Client: The target is the Thoeris protein ThsB TIR-like domain-containing protein: MTTPNIFISHRWAYADDYDKLVDKFEEYSFSYLDYSVPINDPLDEDKTNKIKIALKEQIRQCNYLIIFANMAMANSYWCKYEIEVATHFNKPILSIKPHGYAGNIPTFIQNADTEGGPVGFNTPAIIRKICNKLDHPIPSGV

The starting nanobody, numbered sequentially along its chain: EVQLVESGGGVVQPGGSLRLSCVASRITVSSNNMAWYRQTPGNQRDWLATIYLAGVTDYADSVKGRFTVSRDNAKNTVYLQMNSLRPEDTALYYCRDLQHHYWGQGTLVTVSS

Here is the predicted structure of the unmutated complex.
């Protein structure tokens, strides 16, 4: 039985979808540890080494990544880096279409997804995918 | 059960300083991403600052340069140093364990003459 150590790729500046997901996980009594590092994107990419070290360590420790399948996340410096690191460590990556998102689904995100996404924002289905991948008990009512 | 207890709130004049404390139990602050939020009546809690596992910090634009988040691992405590306080900083301040999503009870800060 493996505890879900989930890295949810997002930025403090774009936290609405993250907040909705976390609230829904709580509503369904889904037990997990949040390994996210939602630090804001840099003004100077050359001065990011301490943050890269911290992100690599958090992603190395996680066992599942969630990314949001929208253009704001696809264009985020840190979201791109997080996907690169997760891919390097062969972490499961599930992309989620934000609720109400009508824009294009970025190809970069589609190519990074290893878990059969992009999926709609259907929290019970997302919980089942995570639990099945990690061989973790599905919460009652899911 | 994780408990987070904020303290250090009070009444301070504009331009003043205050240090908030968040003492944690049943978790280790050095092993968790810890954050500060604030809330005014009728509004959602606003994120202010986070200190991450590696000691990297991040701040909301509204407090950048005025507020500093830090921790003391020996005391299992997270701090928020608030400088150059303004009346709009008046709020209930919460700490949060971002890994487990637990909240403290809040400590009230009032900035008024």

Consultant: Every structure and outcome here is predicted rather than measured.

Client: If the first trial changes binder His101 to Leu, do we lose affinity?

Consultant: Yes, predicted affinity falls sharply, and no reliable pose emerges. His101, in CDR3, packs against target Val22 and Asp34 and hydrogen-bonds to Asp34, a bond leucine's side chain cannot make.

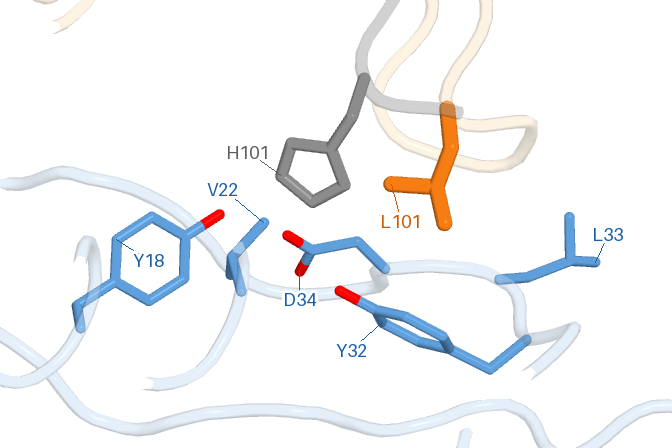
His101 to Leu near target Val22 and Asp34, with the old side chain gray, the new orange and target residues blue. Only one of the repeated predictions is pictured each time, with dashes for its possible hydrogen bonds; a bond that most other predictions lack is treated as absent in the text.

Client: Would the His100 to Arg variant outcompete the reference, our best design so far?

Consultant: Plausibly not; they look evenly matched. Both CDR3 side chains rest against target Leu33, so the starting design stays.

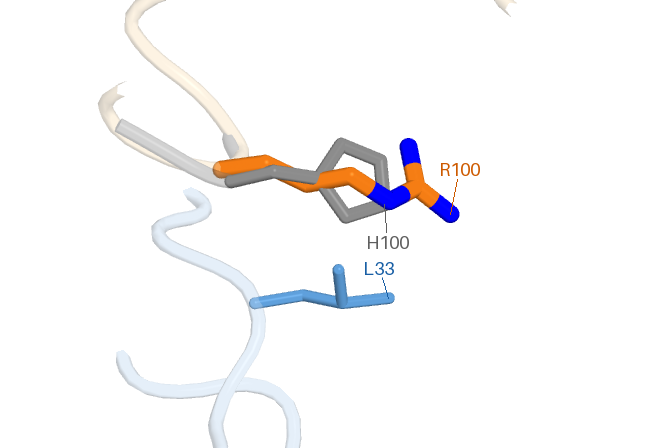
His100 to Arg beside target Leu33.

Client: How does Tyr52 to His, in CDR2, fare?

Consultant: About equally in the predictions, so the reference stands. Histidine keeps the packing against target Val37 and Pro38 and loses Ile39. It trades a hydrogen bond with Trp12 for one with Pro38's backbone, which may compensate.

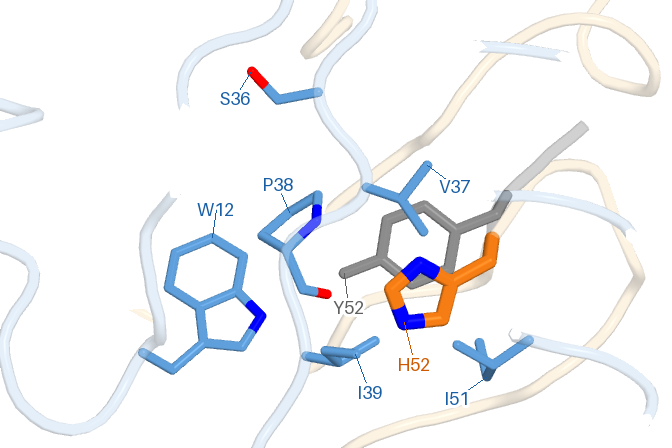
Tyr52 to His near target Trp12, Val37 and Pro38.

Client: Assume Tyr52 to Glu, Asp58 to Ile and His101 to Ile. Is binding predicted to drop?

Consultant: Yes, steeply, with no dependable pose. The replacements remove two rings and CDR2's Asp58, which hydrogen-bonds to the backbone of target Asn40. Their individual effects cannot be separated.

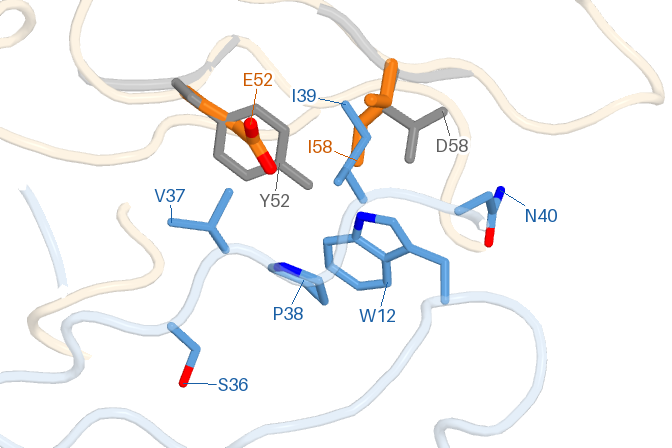
Tyr52 to Glu and Asp58 to Ile, overlaid on the reference pose near target Trp12 and Asn40.

Client: If we make Tyr52 to Lys, Asp58 to Lys and Leu98 to Thr, do we lose affinity?

Consultant: Yes, predicted affinity falls greatly, and the placement is uncertain. The lysines might repel target Lys47, while threonine shortens the CDR3 side chain that packs against target Trp12.

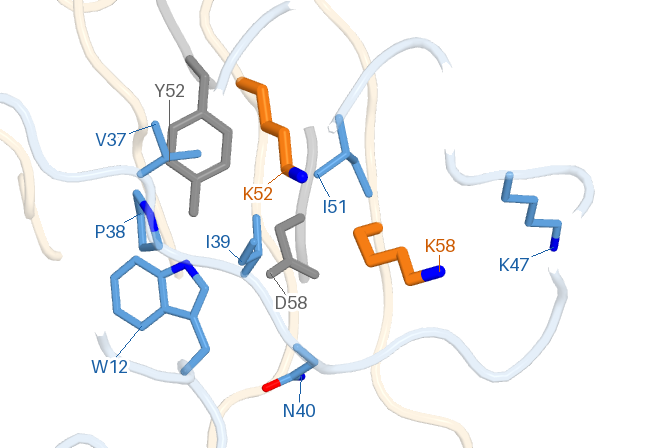
Tyr52 to Lys and Asp58 to Lys near target Trp12, Ile39 and Lys47.

Client: Would Leu98 to Ser alone outcompete the reference?

Consultant: No, plausibly it would lose. Serine gives up target Trp12 and only grazes Asp34, and binder Tyr52 loses its Trp12 hydrogen bond. A new salt bridge from binder Asp58 to target Lys47 apparently cannot make up for that.

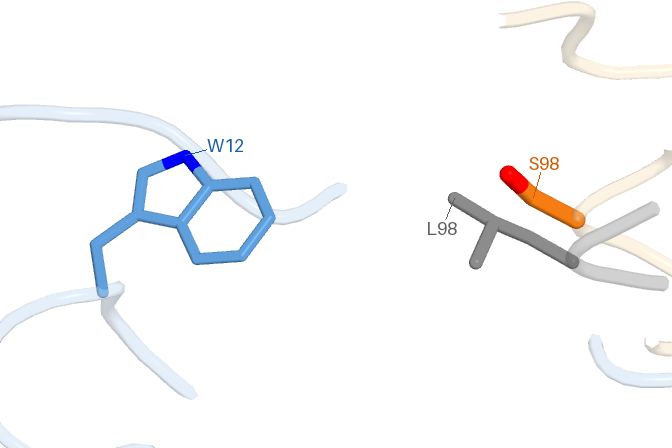
Leu98 to Ser beside target Trp12.

Client: How does a variant with Ser31 to Gln, Leu53 to Ile and Ala54 to His fare?

Consultant: Better in the predictions, and it becomes the reference. The contacts don't explain why. Position 31, in CDR1, has no lasting target contact either way. In CDR2, Ile53 only brushes target Gln58, where leucine packed, and His54 meets target Ala54 as alanine did.

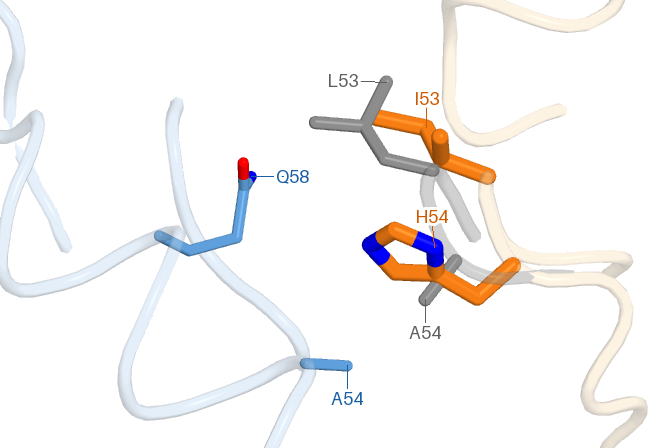
Ala54 to His and Leu53 to Ile beside target Ala54 and Gln58.

Client: Assume Leu98 to Arg is introduced. Is binding predicted to drop?

Consultant: Yes, heavily, leaving no trustworthy pose. In this arrangement, a long, charged side chain may be a poor substitute for leucine against target Trp12.

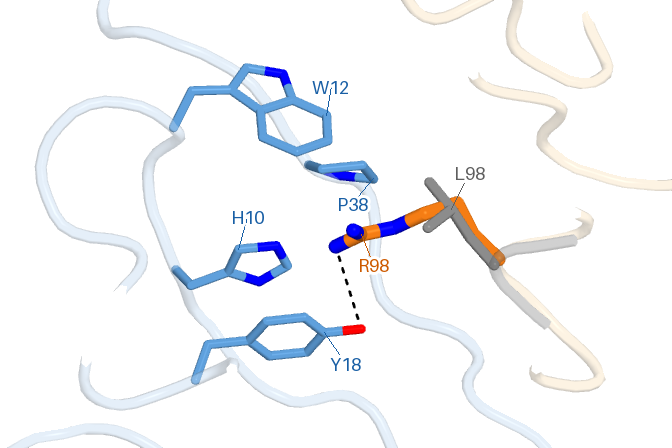
Leu98 to Arg near target Trp12, Tyr18 and Pro38.

Client: If we make Tyr52 to Met, Tyr59 to Ile and Gln99 to Asn, do we lose affinity?

Consultant: Yes, the predicted loss is large, with no convincing pose. Methionine lacks the hydroxyl that can bond to target Trp12. Tyr59, in CDR2, hardly reaches target Asn40, while Gln99, in CDR3, packs against Leu33 and pairs backbones with Asp34. No single replacement can be blamed.

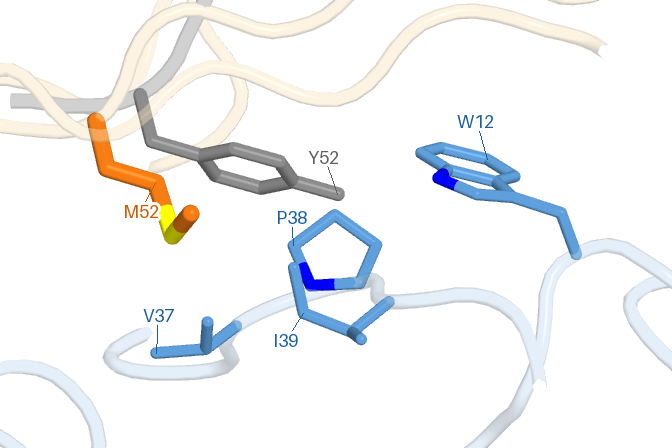
Tyr52 to Met near target Trp12, Val37, Pro38 and Ile39.

Client: Would Asn33 to Thr, His54 to Ala and Leu98 to Arg together outcompete the reference?

Consultant: Yes, plausibly, and this becomes the reference. The modelled pose shifts. CDR1's Thr33 hydrogen-bonds to target Gln58, whereas asparagine bonded to Ser36's backbone. Binder position 54 moves from target Ala54 to Glu57, and Arg98 lies against Pro38.

Binder Trp47 and Tyr52 leave target Trp12, while binder Ile53 gains packing against Tyr35 and a backbone hydrogen bond to Gln58. Arg98 alone fared badly, so its fit seems to depend on the accompanying replacements.

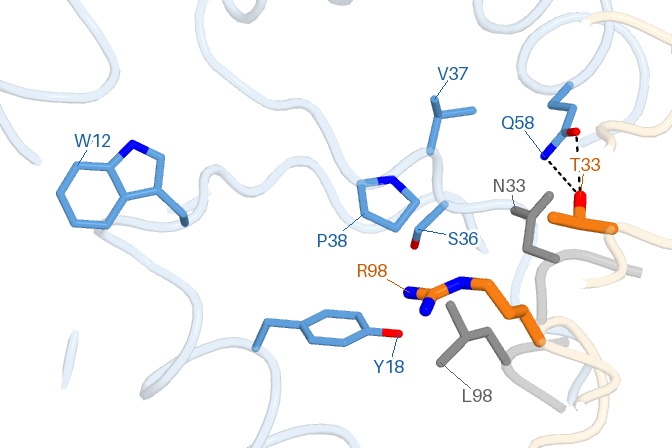
Leu98 to Arg and Asn33 to Thr near target Trp12, Pro38 and Gln58.

Client: How does a variant with Thr33 to Asn, Arg98 to Leu and His101 to Gln fare?

Consultant: Far worse, by prediction. The pose shifts and earlier contacts return, Asn33 with target Ser36 and Leu98 with Trp12, while binder Ile53 loses its gains. Gln101 still bonds to target Asp34 and touches Val22, but swaps histidine's bond with Tyr32 for one with Tyr18. Either the reversions or the missing ring could be responsible.

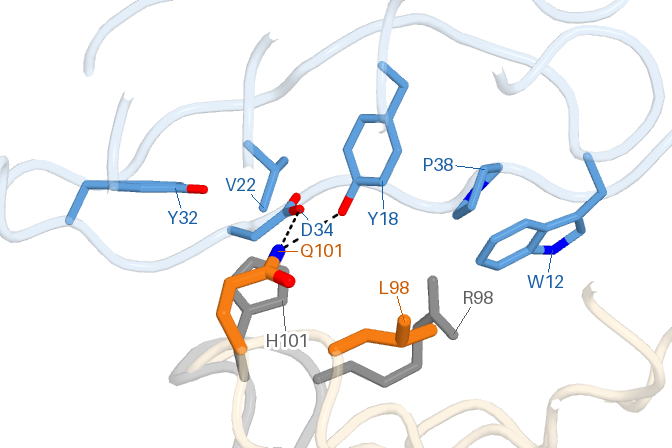
His101 to Gln and Arg98 to Leu near target Trp12, Asp34 and Pro38.

Client: Assume Gln99 to His. Is binding predicted to drop?

Consultant: Yes, severely, and no credible pose remains. Gln99 packs against target Asp34 and hydrogen-bonds with it backbone to backbone. Histidine has the same backbone atoms, so perhaps its rigid ring disturbs the pairing.

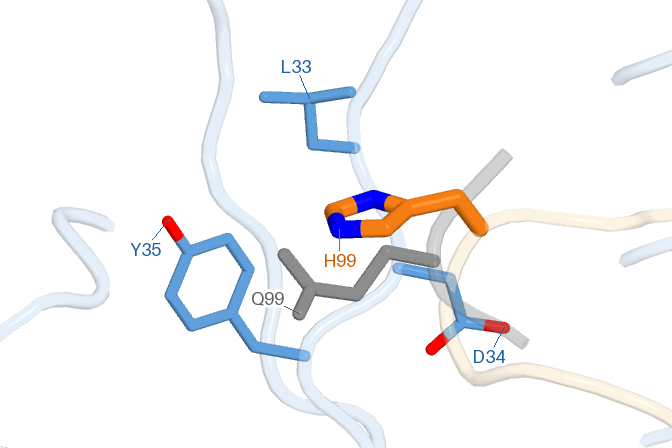
Gln99 to His beside target Leu33, Asp34 and Tyr35.

Client: If we make Ala54 to Asn, Asp58 to Trp and Gln99 to Lys, do we lose affinity?

Consultant: Yes, predicted affinity plunges, with the pose unresolved. Tryptophan cannot keep Asp58's salt bridge to target Lys47, though the replacements facing target Glu57 and Asp34 may also contribute.

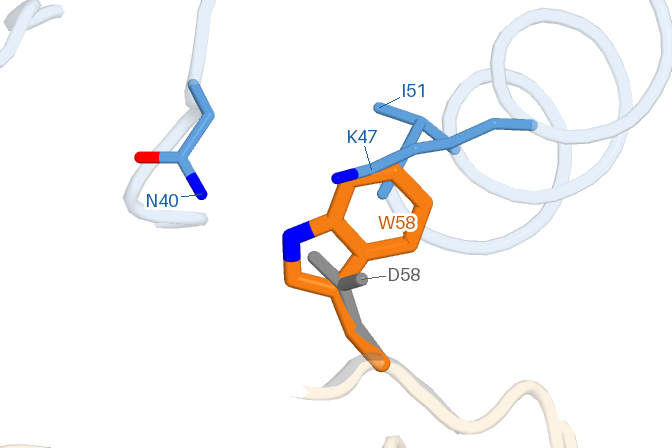
Asp58 to Trp, overlaid on the reference pose near target Asn40, Lys47 and Ile51.

Client: Would Val56 to Met, Arg98 to Ser and His101 to Trp outcompete the reference?

Consultant: No, plausibly the variant would lose badly; it finds no firm placement. Methionine might crowd target Lys50 and Ile53, where CDR2's valine packs. Serine may fall short of Pro38, and tryptophan may be too bulky beside Asp34.

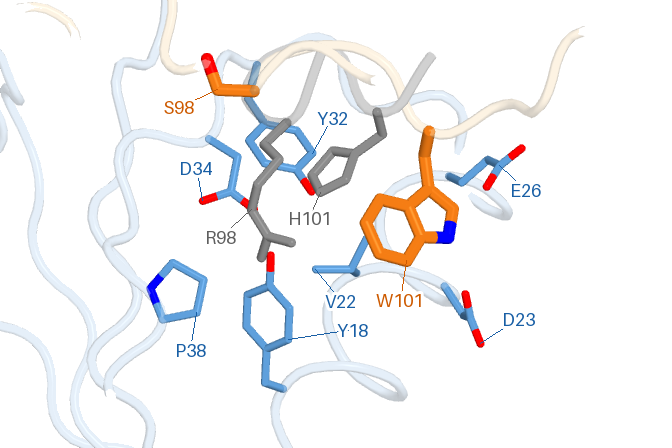
His101 to Trp and Arg98 to Ser, overlaid on the reference pose near target Val22, Asp34 and Pro38.

Client: How does Asn32 to Ser, in CDR1, fare?

Consultant: Better in the predictions, so it is carried forward. Neither side chain holds a target contact, suggesting an indirect effect, perhaps on loop shape. Framework Trp47 regains target Trp12, and binder Gln99 shifts its packing from Asp34 to Leu33.

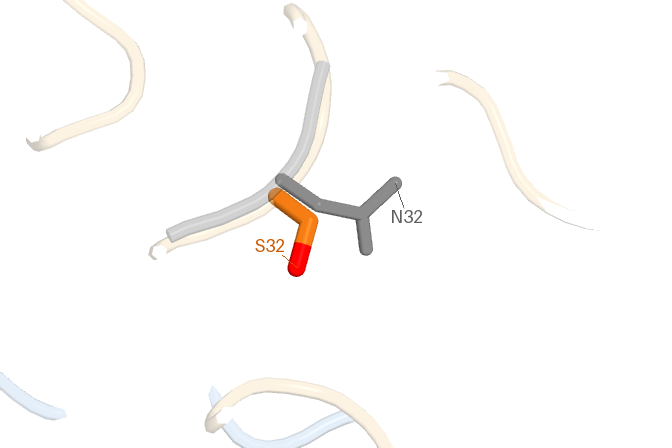
Asn32 to Ser, with no target residue close enough to draw.

Client: Which design is best overall?

Consultant: That last one, which is predicted to bind far better than the start, with a confidently modelled interface. It carries Gln31, Ser32, Thr33, Ile53 and Arg98: EVQLVESGGGVVQPGGSLRLSCVASRITVSQSTMAWYRQTPGNQRDWLATIYIAGVTDYADSVKGRFTVSRDNAKNTVYLQMNSLRPEDTALYYCRDRQHHYWGQGTLVTVSS

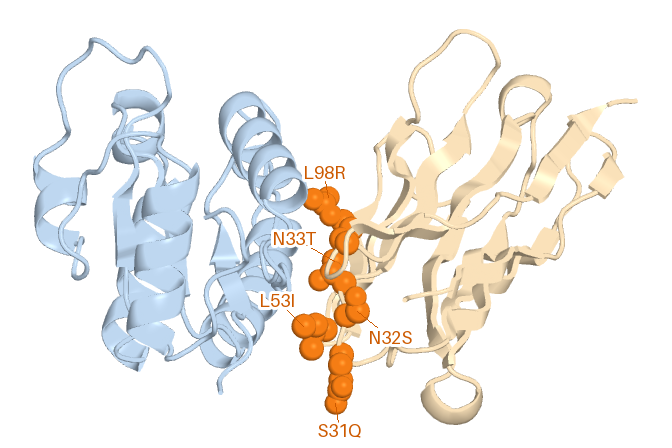
The final complex, with the target pale blue, the binder pale orange and side chains differing from the start as orange spheres.

Client: What does this target want from a binder?

Consultant: The predictions favor a CDR3 lying along target residues 32 to 35, with Gln99 pairing backbones with Asp34 and His101 hydrogen-bonding to Tyr32 and Asp34. Position 100 accepts histidine or arginine against Leu33.

At the target's helix, they favor polar Thr33 and branched Ile53 at Gln58, compact Val56 against Lys50 and Ile53, and acidic Asp58 opposite Lys47, though none was isolated. Binder Trp47 covers target Trp12, and position 52 seems to suit a ring beside Val37. Noncontacting position 32 prefers serine to asparagine.

Position 98 depends on context: leucine against target Trp12 in the early pose, arginine against Pro38 in the later one. The predictions argue against leucine at 101, histidine at 99, serine at 98, and introducing Arg98 without its companion replacements.